# Editing a nanobody against an HNH endonuclease

The surface this nanobody covers on its target, an HNH endonuclease from Bacteroidota, spans the helices near the N-terminus, a short strand and a histidine-bearing helix farther along the chain. It mixes exposed hydrophobic side chains with charged ones.

Target sequence: MDKEDSYRKLLFDKRWLEKKARIIQRDNCQCKICGSNWHLVVHHKQYHVHKNSGKKFLPWEYDDKYLVTLCESCHKKGHDLYDIPVKFI

Starting binder: QVQLVETGGGLVQAGGSLRLSCAASGNTFGIDIMGWYRQAPGKQRELVAAITRGGDTVYADSVQGRFTISRDNAKNAVYLQMNSLTPEDTAVYFCNAQKPLEWDRESGVDYWGQGTQVTVSS

A model of the two together, with the target as the first chain:
């Protein structure tokens, strides 16, 4: 699957579009680390894998507590500087 | 930096129509998904409609058949034709644009407009 097809499958899913908007609104349209209101990204604090199937959770399958609004810079720093935890559920 | 400016809101009678417009300016290269969301007082912001650069669309169930989203890729503009309006459509309508992140395919950078008020009176 090329990048454009993968992008459309995940980012354009109605469930993800709705979840992202709700998280950004919850976070007052601001990065929770630096307070910036520009270049907002919804960041997953952990990655979850289904125990039974071994498949990764889809982006919208997480409880809201595992999602946070960050600016692009803080989002990239989190991924560059730290391993994001993986949990089997 | 991407800036989104909404126009076309206002007061309209039930059964009437409005057309919202939103133009993106600034660093617009890479914008793919554009869309409209709305938020009534005391409620969560909800998706109304979204459209890809290729023309694929999604709509909220409550507006299907009444609202039509379209875009002009050359202008980086997105439009919402709203027909058969009811008081339940009263809200602030927000324009949204998204750029993909290649290194994190489950994420995109979201940009939001300031919103435009739509008020539907009975």
């Amino acid at each position: 699957m090329d990048k454009e097809d993968s992008y459309r499958k995940l980012l354009f899913d109605k469930r993800w579009l709705e979840k992202k908007a709700r998280i950004i609104q919850r976070d007052n349209c601001q990065c929770k680390i630096c307070g910036s209101n520009w270049h907002l990204v919804v960041h997953h604090k952990q990655y979850h894998v289904h125990k039974n199937s071994g498949k990764k959770f889809l982006p919208w399958e997480y409880d809201d507590k595992y999602l946070v609004t960050l600016c692009e810079s803080c989002h990239k720093k989190g991924h560059d500087l730290y391993d994001i935890p993986v949990k089997f559920i | 930096q991407v800036q989104l400016v909404e126009t076309g809101g206002g007061l309209v009678q039930a059964g009437g129509s409005l057309r919202l417009s939103c133009a993106a300016s600034g660093n617009t290269f890479g914008i793919d998904i554009m869309g409209w969301y709305r938020q009534a007082p005391g409620k969560q912001r909800e998706l109304v409609a979204a459209i890809t650069r290729g023309g694929d669309t999604v709509y909220a169930d409550s507006v299907q058949g009444r609202f039509t989203i379209s875009r002009d890729n050359a202008k980086n503009a997105v439009y919402l034709q709203m027909n058969s309006l009811t008081p339940e459509d009263t809200a602030v309508y927000f324009c949204n644009a998204q750029k993909p992140l290649e290194w994190d395919r489950e994420s995109g950078v979201d940009y939001w407009g300031q919103g435009t008020q739509v008020t539907v009176s009975s």

The structures here are computed, as are the binding outcomes drawn from them; nothing is measured. Residues are numbered sequentially along each chain, not by an antibody scheme. Each step edits the parent sequence, meaning the best binder so far.

## Step 1: P100F/G108R

In the binder's CDR3 loop, P100 has no stable contact, while G108 grazes target L11, K20, L40 and V41. Is binding lost with P100F/G108R?

Prediction: No, it is preserved, though the edits are not kept. F100 finds no partner. R108 rests against target L11 but also nears the positive R8, so repulsion may offset the packing.

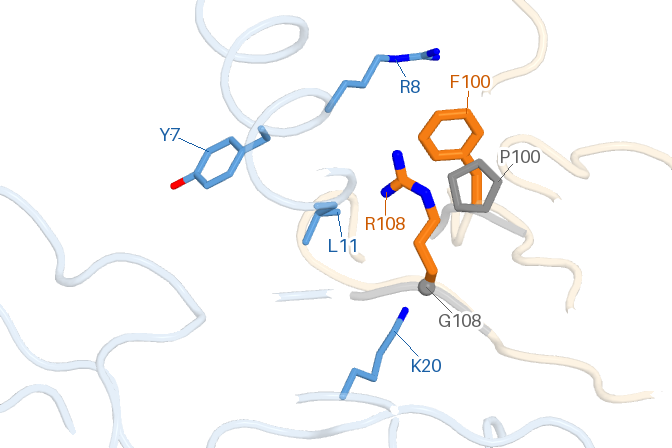
P100F/G108R near target Y7, R8, L11 and K20, with old side chains gray, new ones orange and target residues blue. Throughout, dashed lines are the polar contacts of just the one model drawn; only those that persist from model to model count as bonds in the text.

## Step 2: K99R

K99, also in CDR3, has no lasting hold on the target. Is K99R worth making?

Prediction: Probably, yes. A gain in binding is expected, and K99R enters the parent sequence. R99 forms a salt bridge with target E72, likely because arginine reaches farther and offers a broader charged group than lysine.

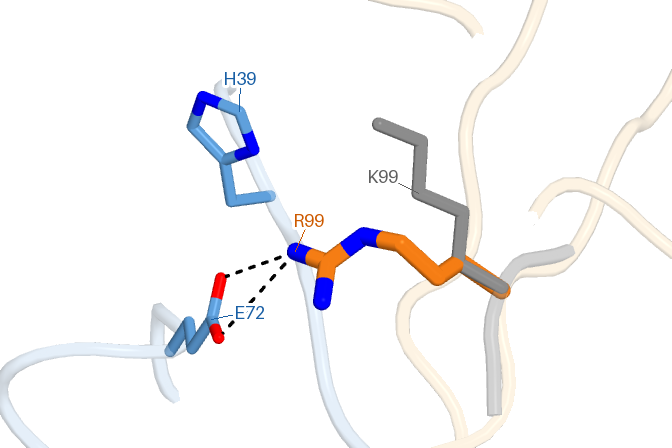
K99R with target H39 and E72.

## Step 3: I51Y

I51 in CDR2 only brushes target F12. Does I51Y impair binding?

Prediction: No, binding is left intact, and the parent sequence stands. Y51 makes equally little contact with target F12, so its ring seems to add nothing useful.

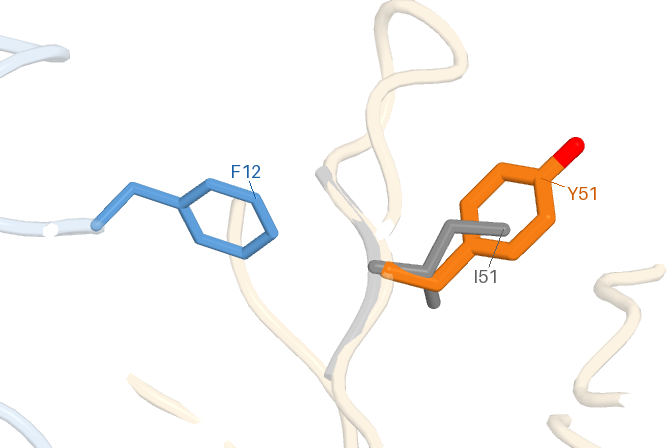
I51Y beside target F12.

## Step 4: T57W

T57 in CDR2 also lies at the fringe of target F12. Is binding lost with T57W?

Prediction: No, it holds steady, and the edit is set aside. Even tryptophan hardly reaches target F12, suggesting that this position is poorly placed for extra packing.

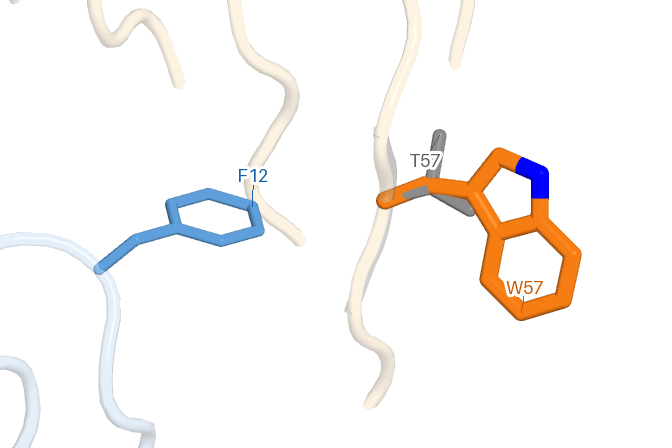
T57W beside target F12.

## Step 5: P100M/D104Q

In the parent sequence, P100 now lies against target L11, and D104 hydrogen-bonds to target H75. Is P100M/D104Q worth it?

Prediction: Probably not; binding is expected to fall, and the pair is dropped. M100 contacts target R8 and L11, while Q104 touches target H75 without the hydrogen bond. Losing that bond or proline's rigidity could be responsible.

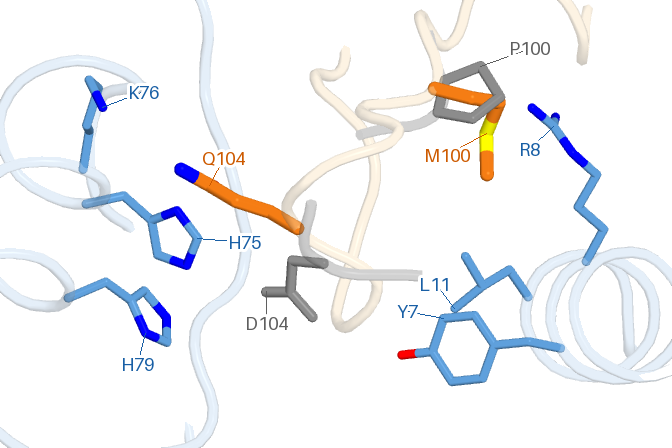
P100M/D104Q with target R8, L11, H75 and H79.

## Step 6: D32Y/D110N

D32 in CDR1 skims target R8. D110 in CDR3 forms a salt bridge with target K20, touches I24 and bonds backbone to backbone with L40. Does D32Y/D110N impair binding?

Prediction: Yes, severely, and both edits are discarded. The variant cannot be placed reliably on the target, so no contacts explain the loss or show which edit causes it.

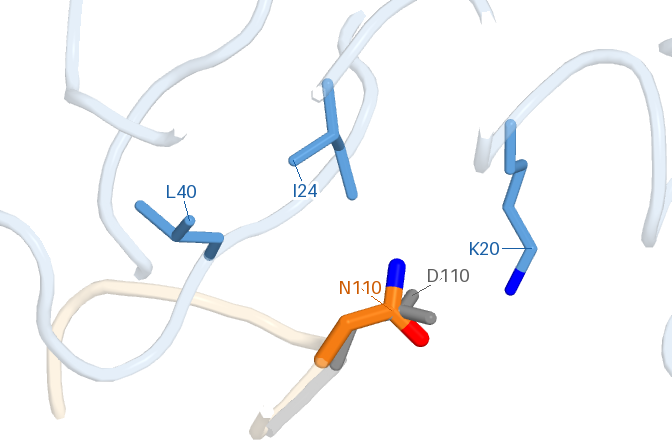
D110N near target K20, I24 and L40, with the variant overlaid on the earlier design's pose.

## Step 7: D32E/E106D

Binder D32 is marginal to target R8, while E106 in CDR3 touches target P59 and has a backbone hydrogen bond with W16. Is binding lost with D32E/E106D?

Prediction: No, it is preserved, and the parent sequence is unchanged. E32 remains peripheral, and D106 keeps target P59 but loses the W16 bond. Both edits conserve charge, which may make them easy to accommodate here.

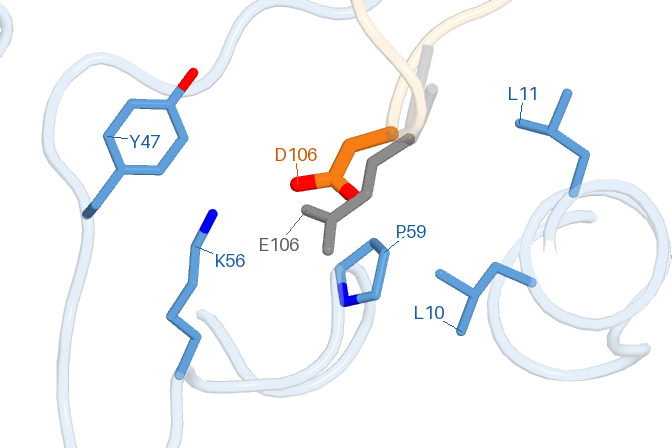
E106D among target L10, L11, Y47, K56 and P59.

## Step 8: W103Y/G108T

W103 in CDR3 lies along target H75, K76 and H79, while G108 scarcely meets target L11, L40 and V41. Is W103Y/G108T worthwhile?

Prediction: Probably, yes. Modelled binding improves, and both edits are carried forward. Y103 retains the packing and adds hydrogen bonds to target H75 and the K76 backbone. T108 contacts target L11 and hydrogen-bonds to K20, while binder D104 engages target H75 and H79 more fully. Both new side chains combine a hydroxyl with a nonpolar surface, which may suit these mixed sites, but neither can be credited alone.

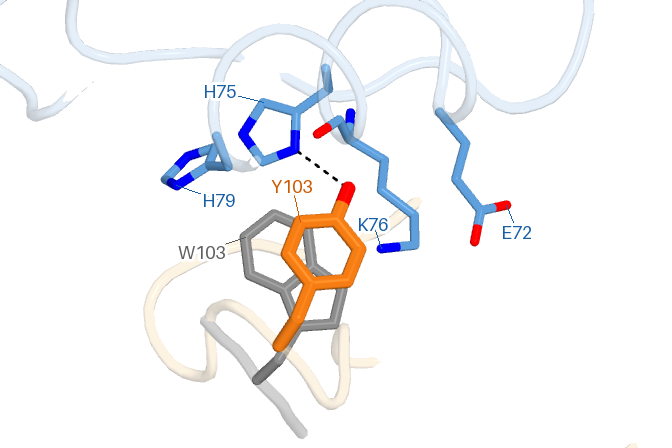
W103Y with target E72, H75, K76 and H79.

## Step 9: Y103P/D110S

Y103 holds the target helix at H75, K76 and H79, and D110 engages target K20, I24 and L40. Does Y103P/D110S impair binding?

Prediction: Yes, binding weakens, so neither edit stays. P103 loses the helix, binder D104 lets go of target H79, and S110 keeps only the backbone bond to target L40. Reduced packing at either site is a plausible cause.

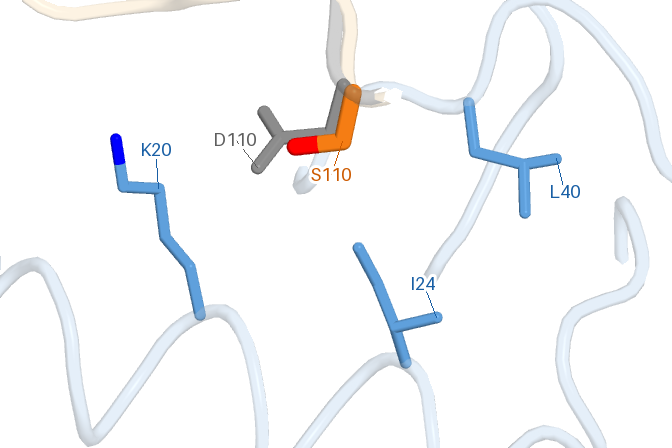
D110S with target K20, I24 and L40.

## Step 10: T52R

T52 in CDR2 sits against target F12. Is binding lost with T52R?

Prediction: No, it stays about level, and the parent sequence keeps threonine. R52 also meets target F12, suggesting that this contact accepts quite different side chains.

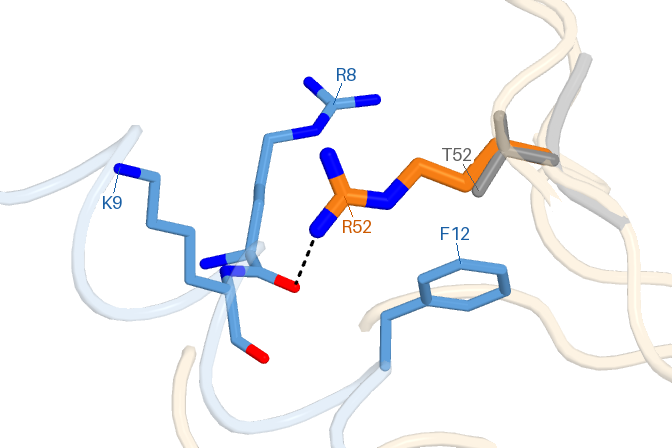
T52R near target R8, K9 and F12.

## Step 11: Y103W/E106S

Y103 hydrogen-bonds to target H75 and K76, while E106 now touches target Y7 and forms a salt bridge with K56. Is Y103W/E106S worth making?

Prediction: Not for binding; no change is expected, and the pair is not adopted. W103 covers target H75, K76 and H79 without hydrogen bonds, and S106 merely grazes target L11. Aromatic packing at binder position 103 may therefore matter more than the hydroxyl.

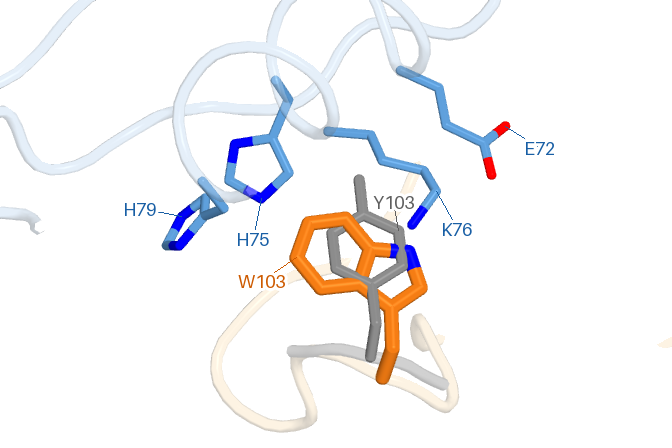
Y103W with target E72, H75, K76 and H79.

## Step 12: Y59H

Y59 in CDR2 makes a backbone hydrogen bond to target K14. Does Y59H impair binding?

Prediction: No, binding is left intact, as is the parent sequence. H59 makes the same bond, presumably because a backbone contact depends little on the side chain.

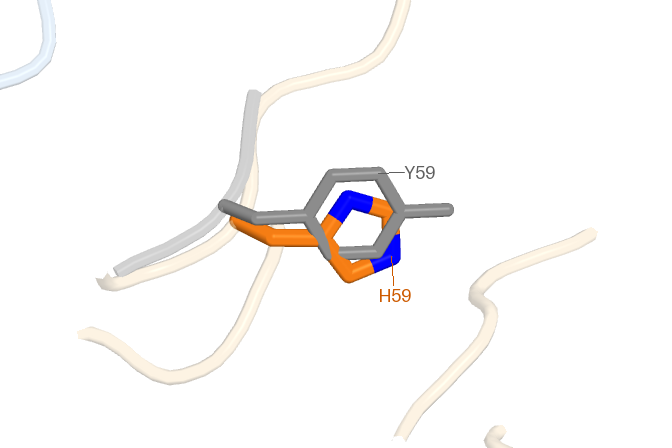
Y59H, with no target residue near enough to be drawn.

## Step 13: T52D/D110L

T52 contacts target F12. D110 pairs its charge with target K20, touches I24 and bonds to the L40 backbone. Is binding lost with T52D/D110L?

Prediction: No, it is gained, and both edits join the parent sequence. D52 still meets target F12. L110 gives up the salt bridge but nestles against target K20 and I24, keeping the L40 bond. Leucine may suit the nonpolar surface formed by isoleucine and lysine's hydrocarbon stem, although its effect cannot be separated from that of T52D.

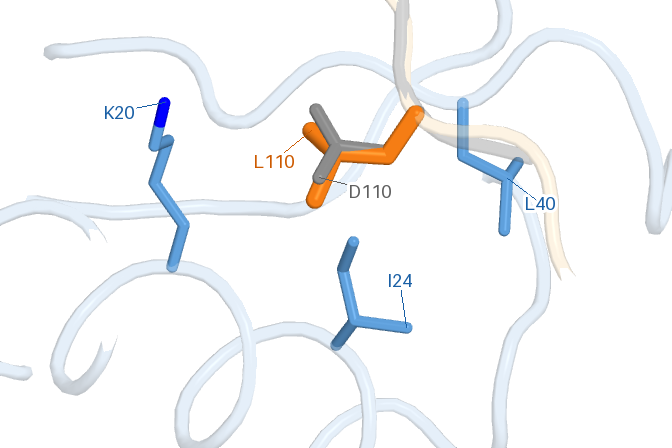
D110L with target K20, I24 and L40.

## Step 14: E106D/S107F

E106 now contacts target Y7 and L10, with a backbone bond to W16. Its neighbor S107 lightly touches target L11, V41, V42 and H75. Is E106D/S107F worth it?

Prediction: Probably not; a large drop in binding is expected, and the pair is rejected. F107 presses against target V41, V42, H43 and H75, but D106 retains only faint contacts and binder D104 loses target H75. Since E106D is tolerated in step 7, the bulky ring is the likelier cause, though the parent sequence differs.

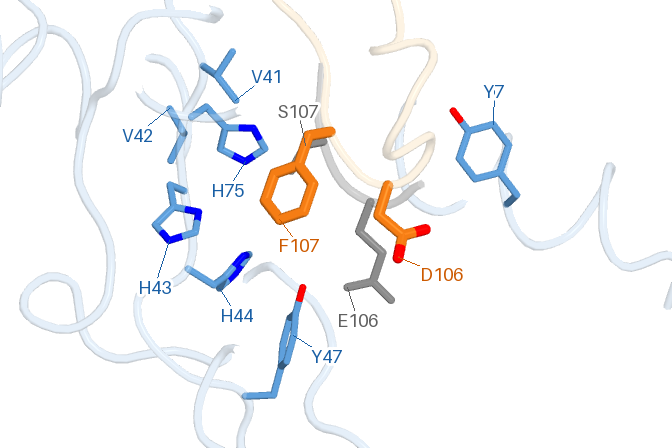
E106D/S107F among target Y7, V41, V42, H43 and H75.

## Step 15: Y103L/T108D

Y103 covers target H75, K76 and H79, while T108 touches target L11 and hydrogen-bonds to K20. Does Y103L/T108D impair binding?

Prediction: Yes, binding is impaired, and the edits are left behind. D108 keeps target L11 and forms a salt bridge with K20, but L103 hardly reaches target K76. Losing the aromatic ring may outweigh the new charge pair.

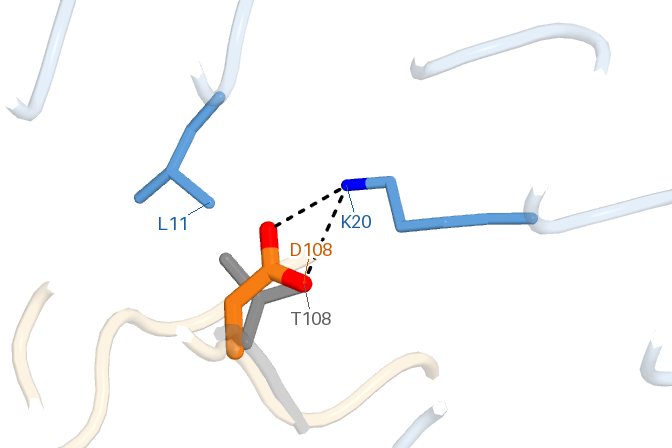
T108D with target L11 and K20.

## Step 16: T57P/R105S

T57 brushes target F12, and R105 in CDR3 forms a salt bridge with target E4 while leaning on Y7. Is binding lost with T57P/R105S?

Prediction: Yes, binding declines, so the parent sequence stands. P57 remains peripheral, and S105 keeps target Y7 but loses E4. The missing salt bridge is a likely cause, though proline could also strain CDR2.

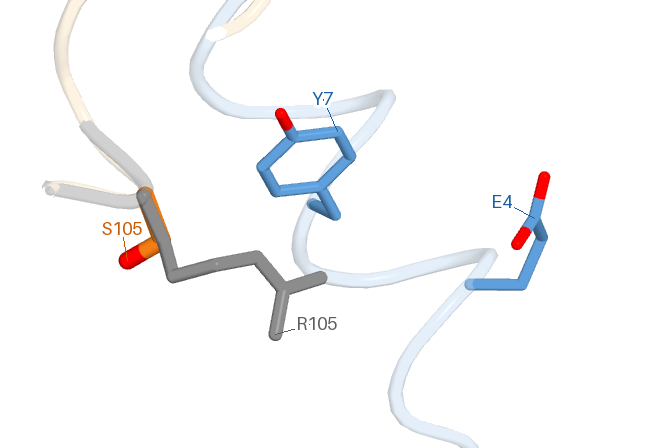
R105S with target E4 and Y7.

## Step 17: V109P

V109 in CDR3 fits against target H39 and E72. Is V109P worthwhile?

Prediction: Probably not; computed binding falls sharply, and valine stays. P109 contacts target V41 instead, while binder I33 and Y37 lose target L17. Proline's constrained backbone may distort the loop beside the target strand and shift how the nanobody sits.

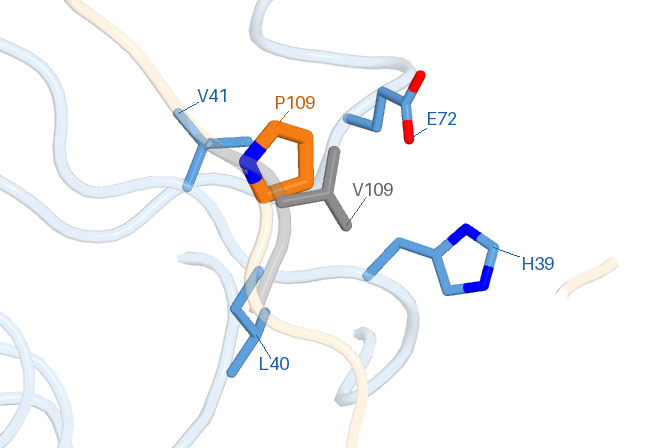
V109P with target H39, L40, V41 and E72.

## Step 18: R105Y

R105 engages target E4 through charge and Y7 through packing. Does R105Y impair binding?

Prediction: Yes, binding weakens, and arginine is retained. Y105 still lies against target Y7 but cannot form the salt bridge. Serine and tyrosine share this loss, which points to the positive charge as the useful feature.

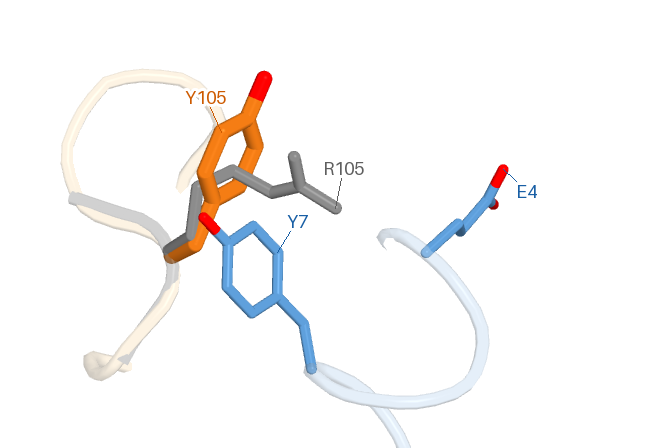
R105Y with target E4 and Y7.

## Step 19: I51P/D104S

I51 grazes target F12, while D104 rests against target H75 and H79 and hydrogen-bonds to both. Is binding lost with I51P/D104S?

Prediction: Yes, it declines, and neither edit is kept. S104 only skims target Y47, H75 and H79, while binder P51 and A50 lose touch with target F12. Serine may be too short to hold the histidines, or proline may disturb CDR2.

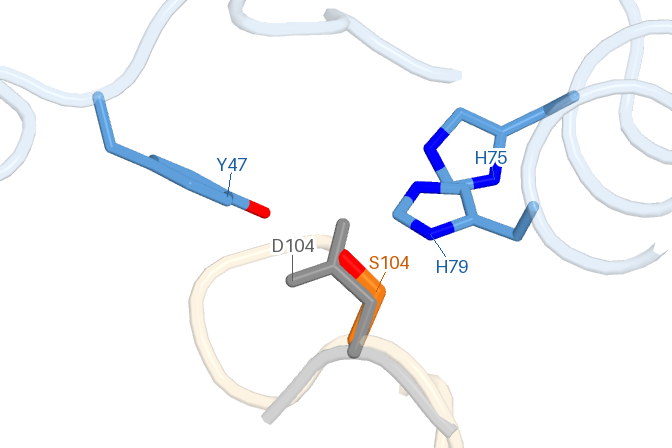
D104S with target Y47, H75 and H79.

## What does this target want from a binder?

The best design carries T52D/K99R/W103Y/G108T/D110L and is predicted to bind far better than the starting nanobody, with a confidently modelled interface.

Final binder: QVQLVETGGGLVQAGGSLRLSCAASGNTFGIDIMGWYRQAPGKQRELVAAIDRGGDTVYADSVQGRFTISRDNAKNAVYLQMNSLTPEDTAVYFCNAQRPLEYDRESTVLYWGQGTQVTVSS

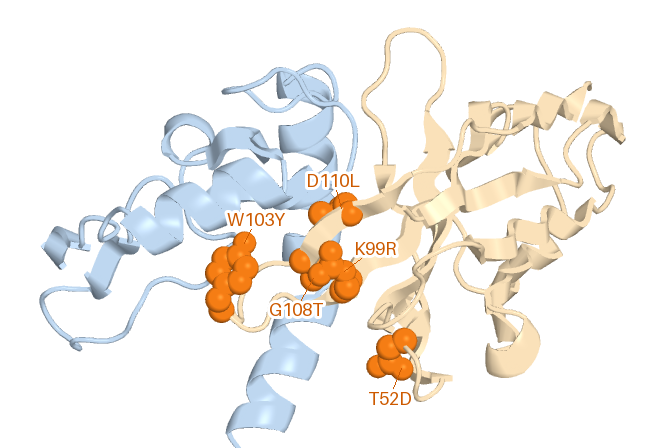
The final complex, with the target pale blue, the binder pale orange and the changed side chains as orange spheres.

The predictions favor an interface carried largely by CDR3. Arginines at binder positions 99 and 105 pair with target E72 and E4. An aromatic ring at 103 and aspartate at 104 suit the target helix bearing H75 and H79. Valine at 109 fits beside target H39. Threonine at 108 and leucine at 110 appear to suit the surface around target K20, although each gain comes with a second edit.

Outside CDR3, binder I33, A50, D52 and V58 surround target F12, and framework residues Y37, L47 and D61 hold the target helix from K14 to A21. Larger side chains at binder positions 51, 52 and 57 bring no predicted benefit.

The predictions argue most directly against proline at 109 and removing the charge at 105. Paired edits also suggest avoiding bulk at 107, nonaromatic residues at 103, replacement of D104, new prolines in CDR2 and the combination D32Y/D110N.